The target is a putative pre-16S rRNA nuclease from an Acidimicrobiales bacterium, or possibly one domain of it.

Target sequence: MEPSEQRAGDRFAGRGLGIDLGAVRIGVALCDSNGTLATPYQTVSRSGNPNLDHQRLRALVEECDAAFVVIGVPYSLASGEIGPAAHSTLDEIEQIRRSFGEHVDVHLQDERLTSVTAEQRLTEMGIKGKRRKQLVDQIAAAVILQTWIDGETSGGSGHAHALGKG

Starting binder, a nanobody numbered sequentially along its chain: QVQLVESGGGLVQPGGRLRLSCAASGFGRYLERYQWYRQSPGTERELVAAIKTFGSSIDYGDSVKGRFTISRDNAKTTVYLEMNSLKPEDTATYYCSATLLRKDYWGRGTQVTVSS

Co-folded model of the target and the binder:
Amino acid sequence: MEPSEQRAGDRFAGRGLGIDLGAVRIGVALCDSNGTLATPYQTVSRSGNPNLDHQRLRALVEECDAAFVVIGVPYSLASGEIGPAAHSTLDEIEQIRRSFGEHVDVHLQDERLTSVTAEQRLTEMGIKGKRRKQLVDQIAAAVILQTWIDGETSGGSGHAHALGKG
Amino acid sequence: QVQLVESGGGLVQPGGRLRLSCAASGFGRYLERYQWYRQSPGTERELVAAIKTFGSSIDYGDSVKGRFTISRDNAKTTVYLEMNSLKPEDTATYYCSATLLRKDYWGRGTQVTVSS
Repeated sequence: MEPSEQRAGDRFAGRGLGIDLGAVRIGVALCDSNGTLATPYQTVSRSGNPNLDHQRLRALVEECDAAFVVIGVPYSLASGEIGPAAHSTLDEIEQIRRSFGEHVDVHLQDERLTSVTAEQRLTEMGIKGKRRKQLVDQIAAAVILQTWIDGETSGGSGHAHALGKG
Repeated sequence: QVQLVESGGGLVQPGGRLRLSCAASGFGRYLERYQWYRQSPGTERELVAAIKTFGSSIDYGDSVKGRFTISRDNAKTTVYLEMNSLKPEDTATYYCSATLLRKDYWGRGTQVTVSS
């Protein structure tokens, strides 16, 4: 039994981004290397050219000096299988991985009910009207990133032992 | 959605070498990680090695460090395990595993037997 007290501090090699690949807009969220809280960061409007959209995302990775990104994948609740929407998203994620290069770790997060959670957070924050529409994509990205972070925090150390195994 | 097929197992003498392969089909190009596990009768499965499909993260079990090497070929959706300096203690069924969206997929396993 290892009673190790893990030092407060960096759980990750650097900052991380959460990404919600929406059809019209891409939401982006950010966390520090401590991995405590994911917060809304930016929205990227779809240009009609995926390569240009991915270049804009790469620019955000570089601006934040992010070591990793977490991208949401729409997963079917009905079957637990990967459906057409998830397949399309996974294809785009592969393109994004190539655009970012191998120095940026790319992780996938099941985003079932992410929009419902984002809407609930906006309600709890009292955000309404036009501002709500402006923030919903960024909060969805924050929910994606936070869910992944919380899933990586097994045992409180947040490192390779527990999570590196899958 | 993902099917994993191992090959390359067999009988080898102590000190020998073997190379295991595991080919992923279906959504194999989207996998996030590959793992090799092994299990001898009467024991629990143990991690042998793991490798992420993107980036450079590799993990090994303590008993195989320095003797085994995991590698991958993403274009072929295939993971490999190079096993050197094999010992009788390495005798086990070796299972390929891979992860997508926190779900693990498993192959049927391939037998490795190290005996004189």

All structures and binding outcomes here are computed predictions, and none has been measured in an experiment.

## Variant 1: Lys52 to Met, Asp59 to Leu

Both mutations lie in the binder's CDR2. Lys52 only grazes the target's Asp105 and His107, and Asp59 brushes its Gly164. The double mutant should bind the target more avidly than the starting design, and it becomes the running best.

Met52 rests against target Asp105, His107 and Leu163, and Leu59 also meets Leu163. The binder's Phe54 leaves target Gly101 and Glu102 and pairs its backbone with that of Val106, while the backbones of binder Arg29 and Leu31 hydrogen-bond to target Arg97. Replacing charges with hydrophobic side chains probably suits the area around Leu163, though the credit cannot be divided between the mutations.

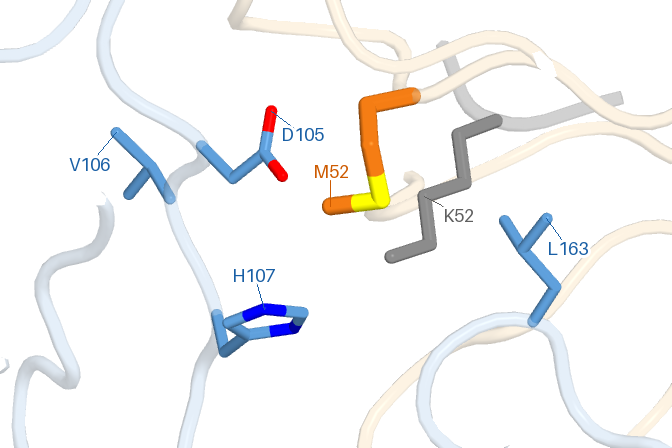
Lys52 to Met beside target Asp105, Val106, His107 and Leu163, with the old side chain gray, the new one orange and the target's residues blue. These views use one predicted model apiece and draw its polar contacts as dashes; the text goes by what most predictions agree on, which may be fewer bonds.

## Variant 2: Tyr30 to Arg, Asp104 to Glu

In CDR1, Tyr30 lies against target Leu90 and hydrogen-bonds to Asp91. The binder's Asp104, in CDR3, has no lasting contact. Due to these mutations, the predicted interaction is severely undermined, and both are discarded.

The model cannot place this variant reliably. Tyr30 is the likelier cause, since arginine cannot reproduce an aromatic ring's fit against a helix.

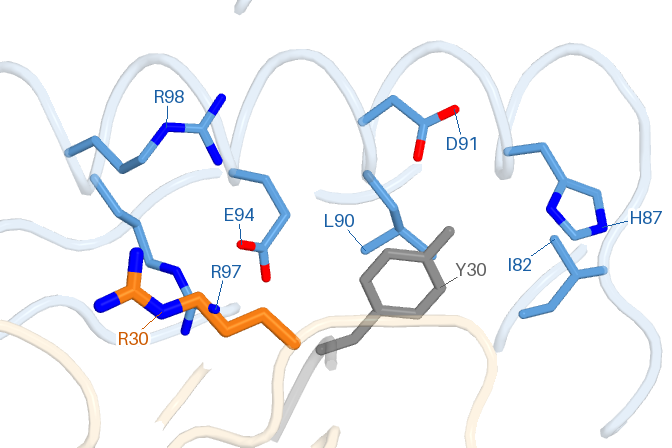
Tyr30 to Arg, overlaid on the earlier pose near target His87, Leu90 and Asp91.

## Variant 3: Ser57 to Gly, Leu101 to Phe

Ser57 in CDR2 hydrogen-bonds to target Asp105 through both backbone and side chain. Leu101 in CDR3 nestles against target Val73, Leu108 and Gln109. For this pair, the model expects binding to fall sharply, so the running best stands.

No dependable binding arrangement emerges. Glycine removes a bonding hydroxyl and phenylalanine may be too bulky for the leucine's place, so either could be responsible.

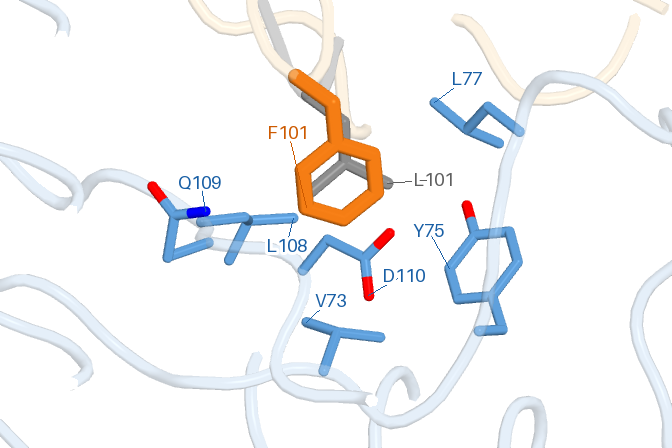
Leu101 to Phe near target Val73, Leu77, Leu108 and Gln109.

## Variant 4: Gly55 to Thr, Ser56 to Thr

In CDR2, Gly55 skims the target from Glu102 to Asp105, and Ser56 shares a backbone hydrogen bond with Glu102. When both threonines are introduced into the running best, predicted binding declines steeply, and neither is kept.

The variant's position on the target is uncertain. Branched side chains may crowd this closely approaching loop or alter its bend.

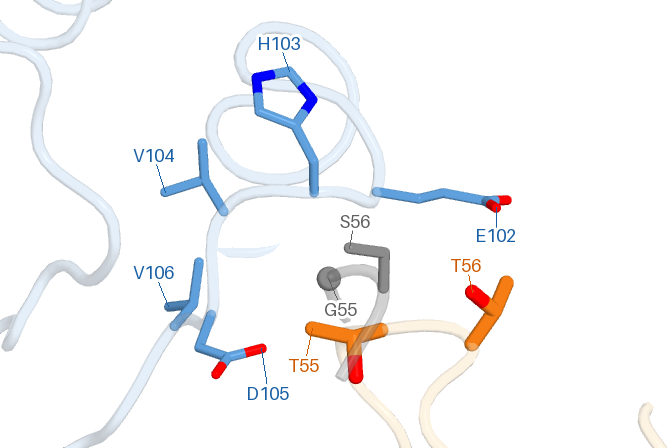
Gly55 to Thr and Ser56 to Thr beside the target stretch from Glu102 to Val106.

## Variant 5: Met52 to Asn, Leu101 to Ala

The binder's Met52 contacts target Asp105, His107 and Leu163, while its Leu101 contacts Val73, Leu108 and Gln109. This mutant should bind far less avidly than the running best and is set aside.

The model finds no convincing complex. Both mutations strip away hydrophobic surface, which plausibly weakens the CDR2 and CDR3 patches together.

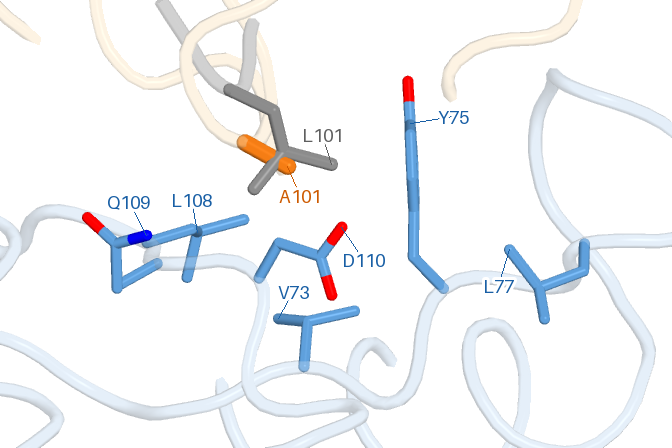
Leu101 to Ala near target Val73, Leu77, Leu108 and Gln109.

## Variant 6: Phe27 to Val, Phe54 to Tyr

Phe27 in CDR1 touches target Ile82. Phe54 in CDR2 lies against target Arg97 and Arg98, with its backbone bonded to Val106. Due to these mutations, the modelled interaction is reinforced, making this the running best.

Val27 still reaches Ile82. Tyr54 retains the phenylalanine's contacts, adds packing against Glu94 and Val106, and hydrogen-bonds to Glu94. The binder's Tyr30 also gains contact with target His87. A hydroxyl reaching a nearby acid is an attractive explanation, but Val27 may contribute too.

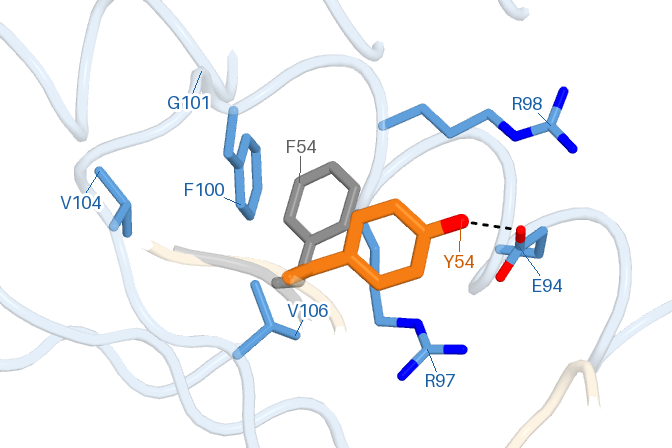
Phe54 to Tyr among target Glu94, Arg97, Arg98 and Val106.

## Variant 7: Val27 to Phe, Met52 to Arg

The binder's Val27 touches target Ile82, and its Met52 sits against Asp105, His107 and Leu163. For this pair, the model expects binding to fall, so Val27 and Met52 stay.

The restored Phe27 reaches target His87 as well as Ile82. Arg52 hydrogen-bonds to His107 and the Val106 backbone, and the binder's framework Arg72 forms a salt bridge with target Glu102. However, position 52 loses Leu163, and Tyr54 loses its packing and backbone bond with Val106. The new polar contacts may not repay those losses.

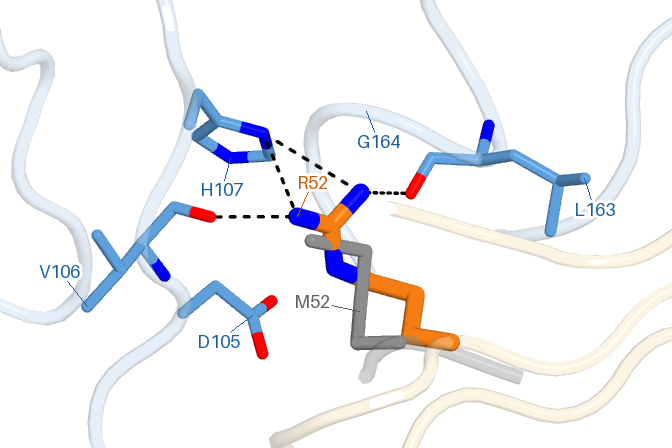
Met52 to Arg beside target Asp105, Val106, His107 and Leu163.

## Variant 8: Leu31 to Phe, Met52 to Arg

Leu31 in CDR1 bonds to target Arg97 through its backbone, and Met52 covers target Asp105, His107 and Leu163. When these mutations enter the running best, predicted binding declines, and both are dropped.

Phe31 keeps the backbone bond. Arg52 again bonds to Val106 and His107, now without any of the methionine's packing. Binder Gly55 and Arg72 gain links to target Glu102, but the Arg29–Arg97, Tyr30–His87 and Tyr54–Val106 backbone or packing contacts (binder residue first) disappear. In both variants carrying it, Arg52 seems to take the Val106 backbone away from Tyr54, although it is never tested alone.

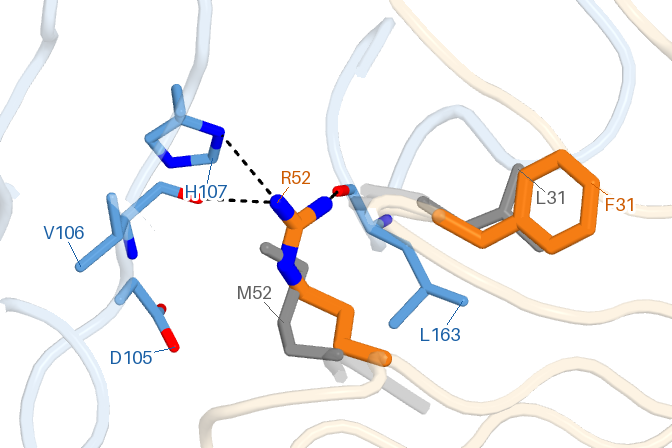
Met52 to Arg, from the variant also carrying Leu31 to Phe, near target Asp105, Val106, His107 and Leu163.

## Variant 9: Ser57 to Gly, Leu100 to Thr

The binder's Ser57 hydrogen-bonds to target Asp105 and now also touches Leu163. Leu100 in CDR3 leans on target Leu77. This mutant should bind much less avidly than the running best, which is retained.

Its placement is unreliable. Losing the serine hydroxyl is again a suspect, but so is swapping a leucine-to-leucine contact for a shorter, more polar side chain.

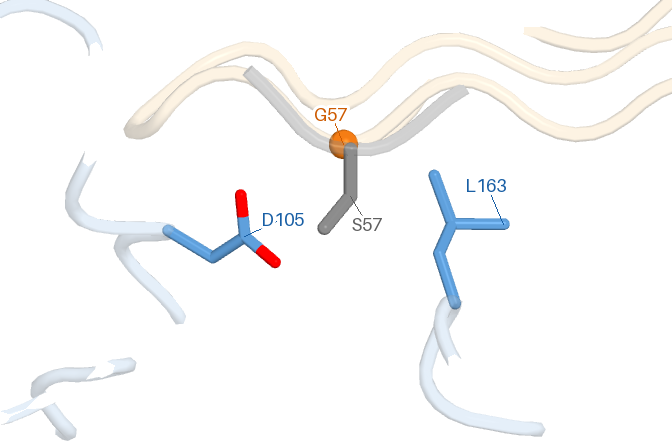
Ser57 to Gly, overlaid on the earlier pose near target Asp105 and Leu163.

## Variant 10: Tyr30 to Gln

The binder's Tyr30 lies across target Ile82, His87 and Leu90 and hydrogen-bonds to His87 and Asp91. Due to this single mutation, the predicted interaction is badly undermined, so the tyrosine stays.

The model no longer settles on a complex. Glutamine, like the arginine tried earlier, can form hydrogen bonds but lacks a ring, suggesting that this site needs aromatic packing as well as a polar tip.

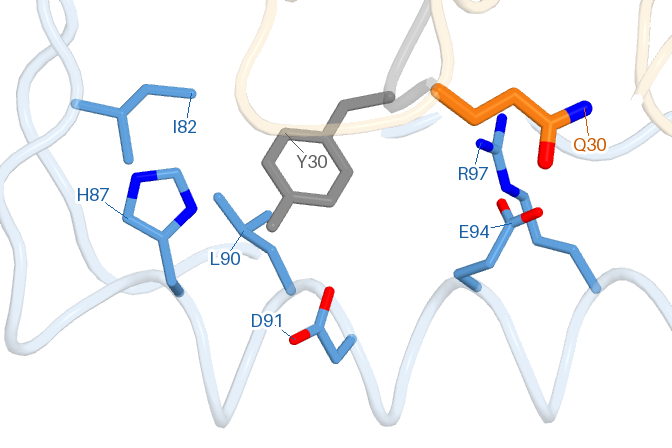
Tyr30 to Gln, overlaid on the earlier pose near target Ile82, His87, Leu90 and Asp91.

## Variant 11: Arg33 to Phe, Ser57 to Ile

Arg33 in CDR1 lightly contacts target Ala160, His161 and Leu163, while Ser57 bonds to Asp105 and touches Leu163. For this pair, the model expects binding to fall steeply, and neither mutation carries forward.

No trustworthy arrangement is found. Isoleucine, like glycine, has no hydroxyl to offer Asp105, though Phe33 could also be at fault.

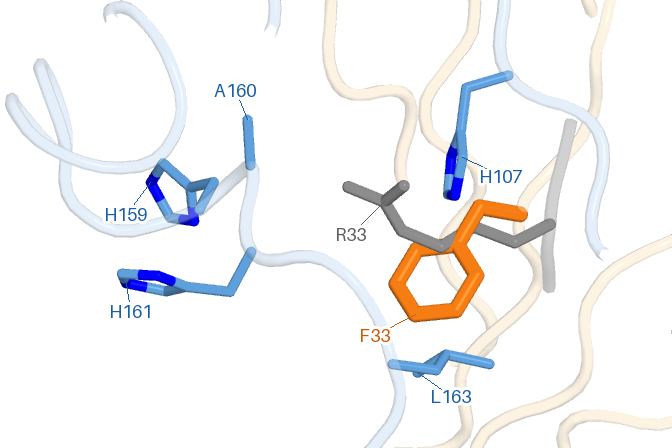
Arg33 to Phe, overlaid on the earlier pose near target Ala160, His161 and Leu163.

## Variant 12: Ser56 to Pro

The binder's Ser56 uses its backbone to hydrogen-bond with target Glu102 and Asp105. When proline is introduced here, predicted binding improves, and the variant becomes the running best.

Pro56 gives up those bonds and fits against target His103, Val104 and Asp105, while binder Tyr30 loses its packing with His87. The proline ring probably adds close contact and may hold the loop in a suitable bend, which threonine would not enforce.

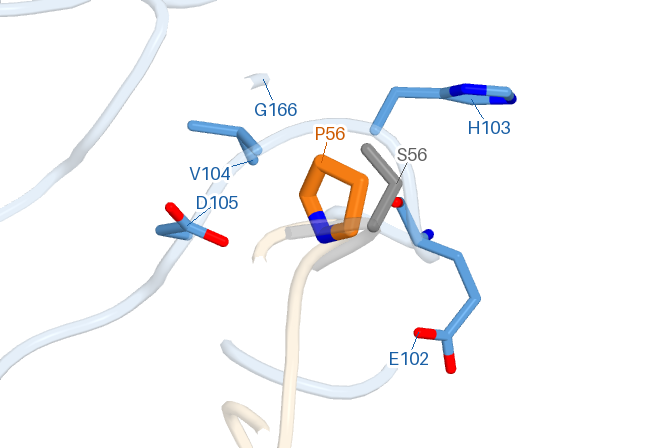
Ser56 to Pro beside target Glu102, His103, Val104 and Asp105.

## Variant 13: Gly55 to Leu

The binder's Gly55 passes lightly over target Gly101, Glu102, Val104 and Asp105. The leucine mutant should bind far less avidly than the running best and is discarded.

The model cannot position it with confidence. Because this mutation stands alone, glycine itself appears to matter, perhaps because there is no room for a side chain or because the loop needs its unusual backbone angles.

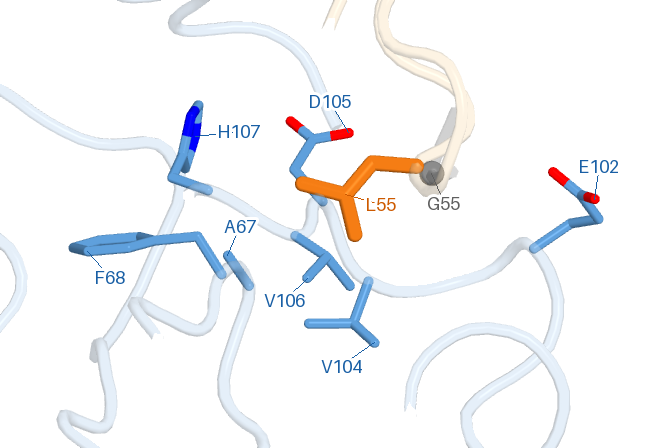
Gly55 to Leu, overlaid on the earlier pose near target Glu102, Val104, Asp105 and Val106.

## Variant 14: Arg33 to Gly, Leu101 to Val

The binder's Arg33 now rests on target His161, and its Leu101 contacts Val73, Leu77, Leu108 and Gln109. Due to these mutations, the modelled interaction is greatly undermined, leaving the running best in place.

The complex is poorly defined. Valine may be too short for this hydrophobic patch, and glycine leaves no side chain to meet His161. Leucine may simply fit best at 101, but every replacement has come with another mutation.

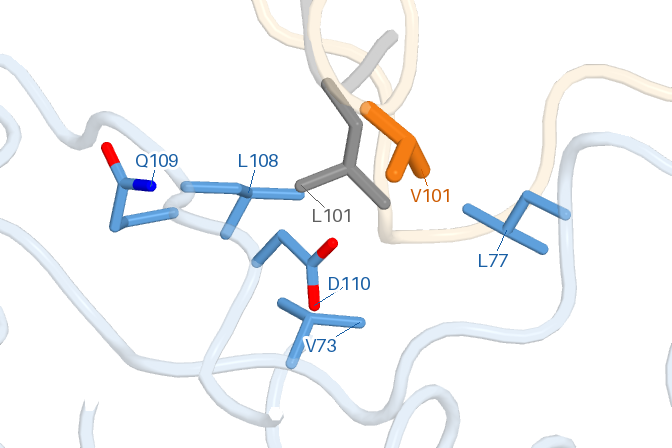
Leu101 to Val, overlaid on the earlier pose near target Val73, Leu77, Leu108 and Gln109.

## Variant 15: Leu31 to Ile, Tyr105 to His

The binder's Leu31 bonds to target Arg97 through its backbone, and its Tyr105, in CDR3, makes no persistent contact. For this pair, the model expects binding to fall, so neither is adopted.

Ile31 keeps the bond, His105 stays clear of the target, and binder Arg33 gains contact with target His159. These contacts do not explain the decline.

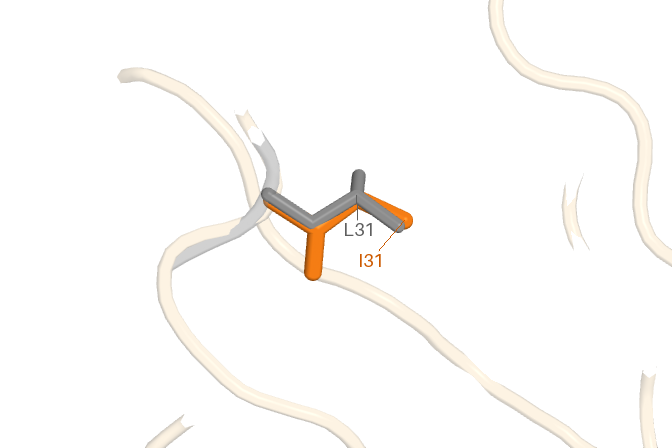
Leu31 to Ile, with no target residue close enough to be drawn.

## Variant 16: Glu32 to Asp, Gly55 to Arg

Glu32 in CDR1 lies against target Leu108 and hydrogen-bonds to its backbone. Gly55 skims target Gly101, Glu102, Val104 and Asp105. When both mutations are introduced, predicted binding declines sharply, and the running best is unchanged.

No reliable placement results. Arginine probably meets the same obstacle as threonine and leucine at 55, despite the nearby acids, and the shorter aspartate may also fail to reach Leu108.

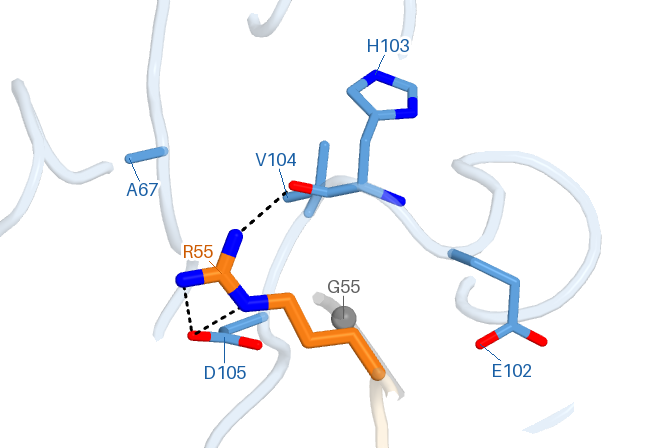
Gly55 to Arg near target Glu102, His103, Val104 and Asp105.

## The resulting design

The overall best is variant 12, which carries Phe27 to Val, Lys52 to Met, Phe54 to Tyr, Ser56 to Pro and Asp59 to Leu. It is predicted to bind far better than the starting design, with a confidently modelled interface.

Final sequence: QVQLVESGGGLVQPGGRLRLSCAASGVGRYLERYQWYRQSPGTERELVAAIMTYGPSILYGDSVKGRFTISRDNAKTTVYLEMNSLKPEDTATYYCSATLLRKDYWGRGTQVTVSS

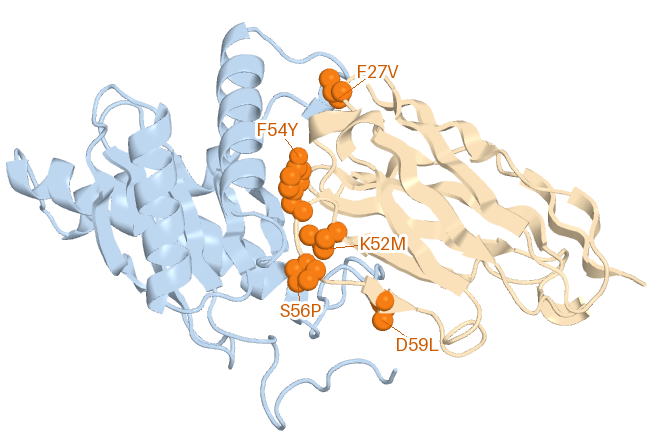
The whole final complex, with the target pale blue, the binder pale orange and the side chains that differ from the start as orange spheres.

## What this target wants

The predictions favor a CDR2 that fits closely along the target from His103 to His107. Glycine at binder position 55 and proline at 56 are each supported by a single mutation. Paired mutations point to Tyr54 for reaching target Glu94, Ser57 for bonding to Asp105, and hydrophobic Met52 and Leu59 for covering Leu163.

In CDR1, the predictions favor Tyr30, with its ring against target Ile82 and Leu90 and its hydroxyl at Asp91. Valine suffices at 27. The modelled interface also includes salt bridges from binder Arg29, Arg72 and Arg102 to target Asp91, Glu102 and Glu152, respectively, though these positions are never varied. In CDR3, Leu100 and Leu101 cover the hydrophobic patch formed by target Val73, Leu77 and Leu108.

The predictions argue most clearly against adding a side chain at 55 or removing the ring at 30. Less directly, they discourage charged or polar residues at 52, loss of the hydroxyl at 57, and a larger or smaller side chain at 101. Extra hydrogen bonds are not favored when they come at the cost of hydrophobic packing and backbone pairing with the target's strand.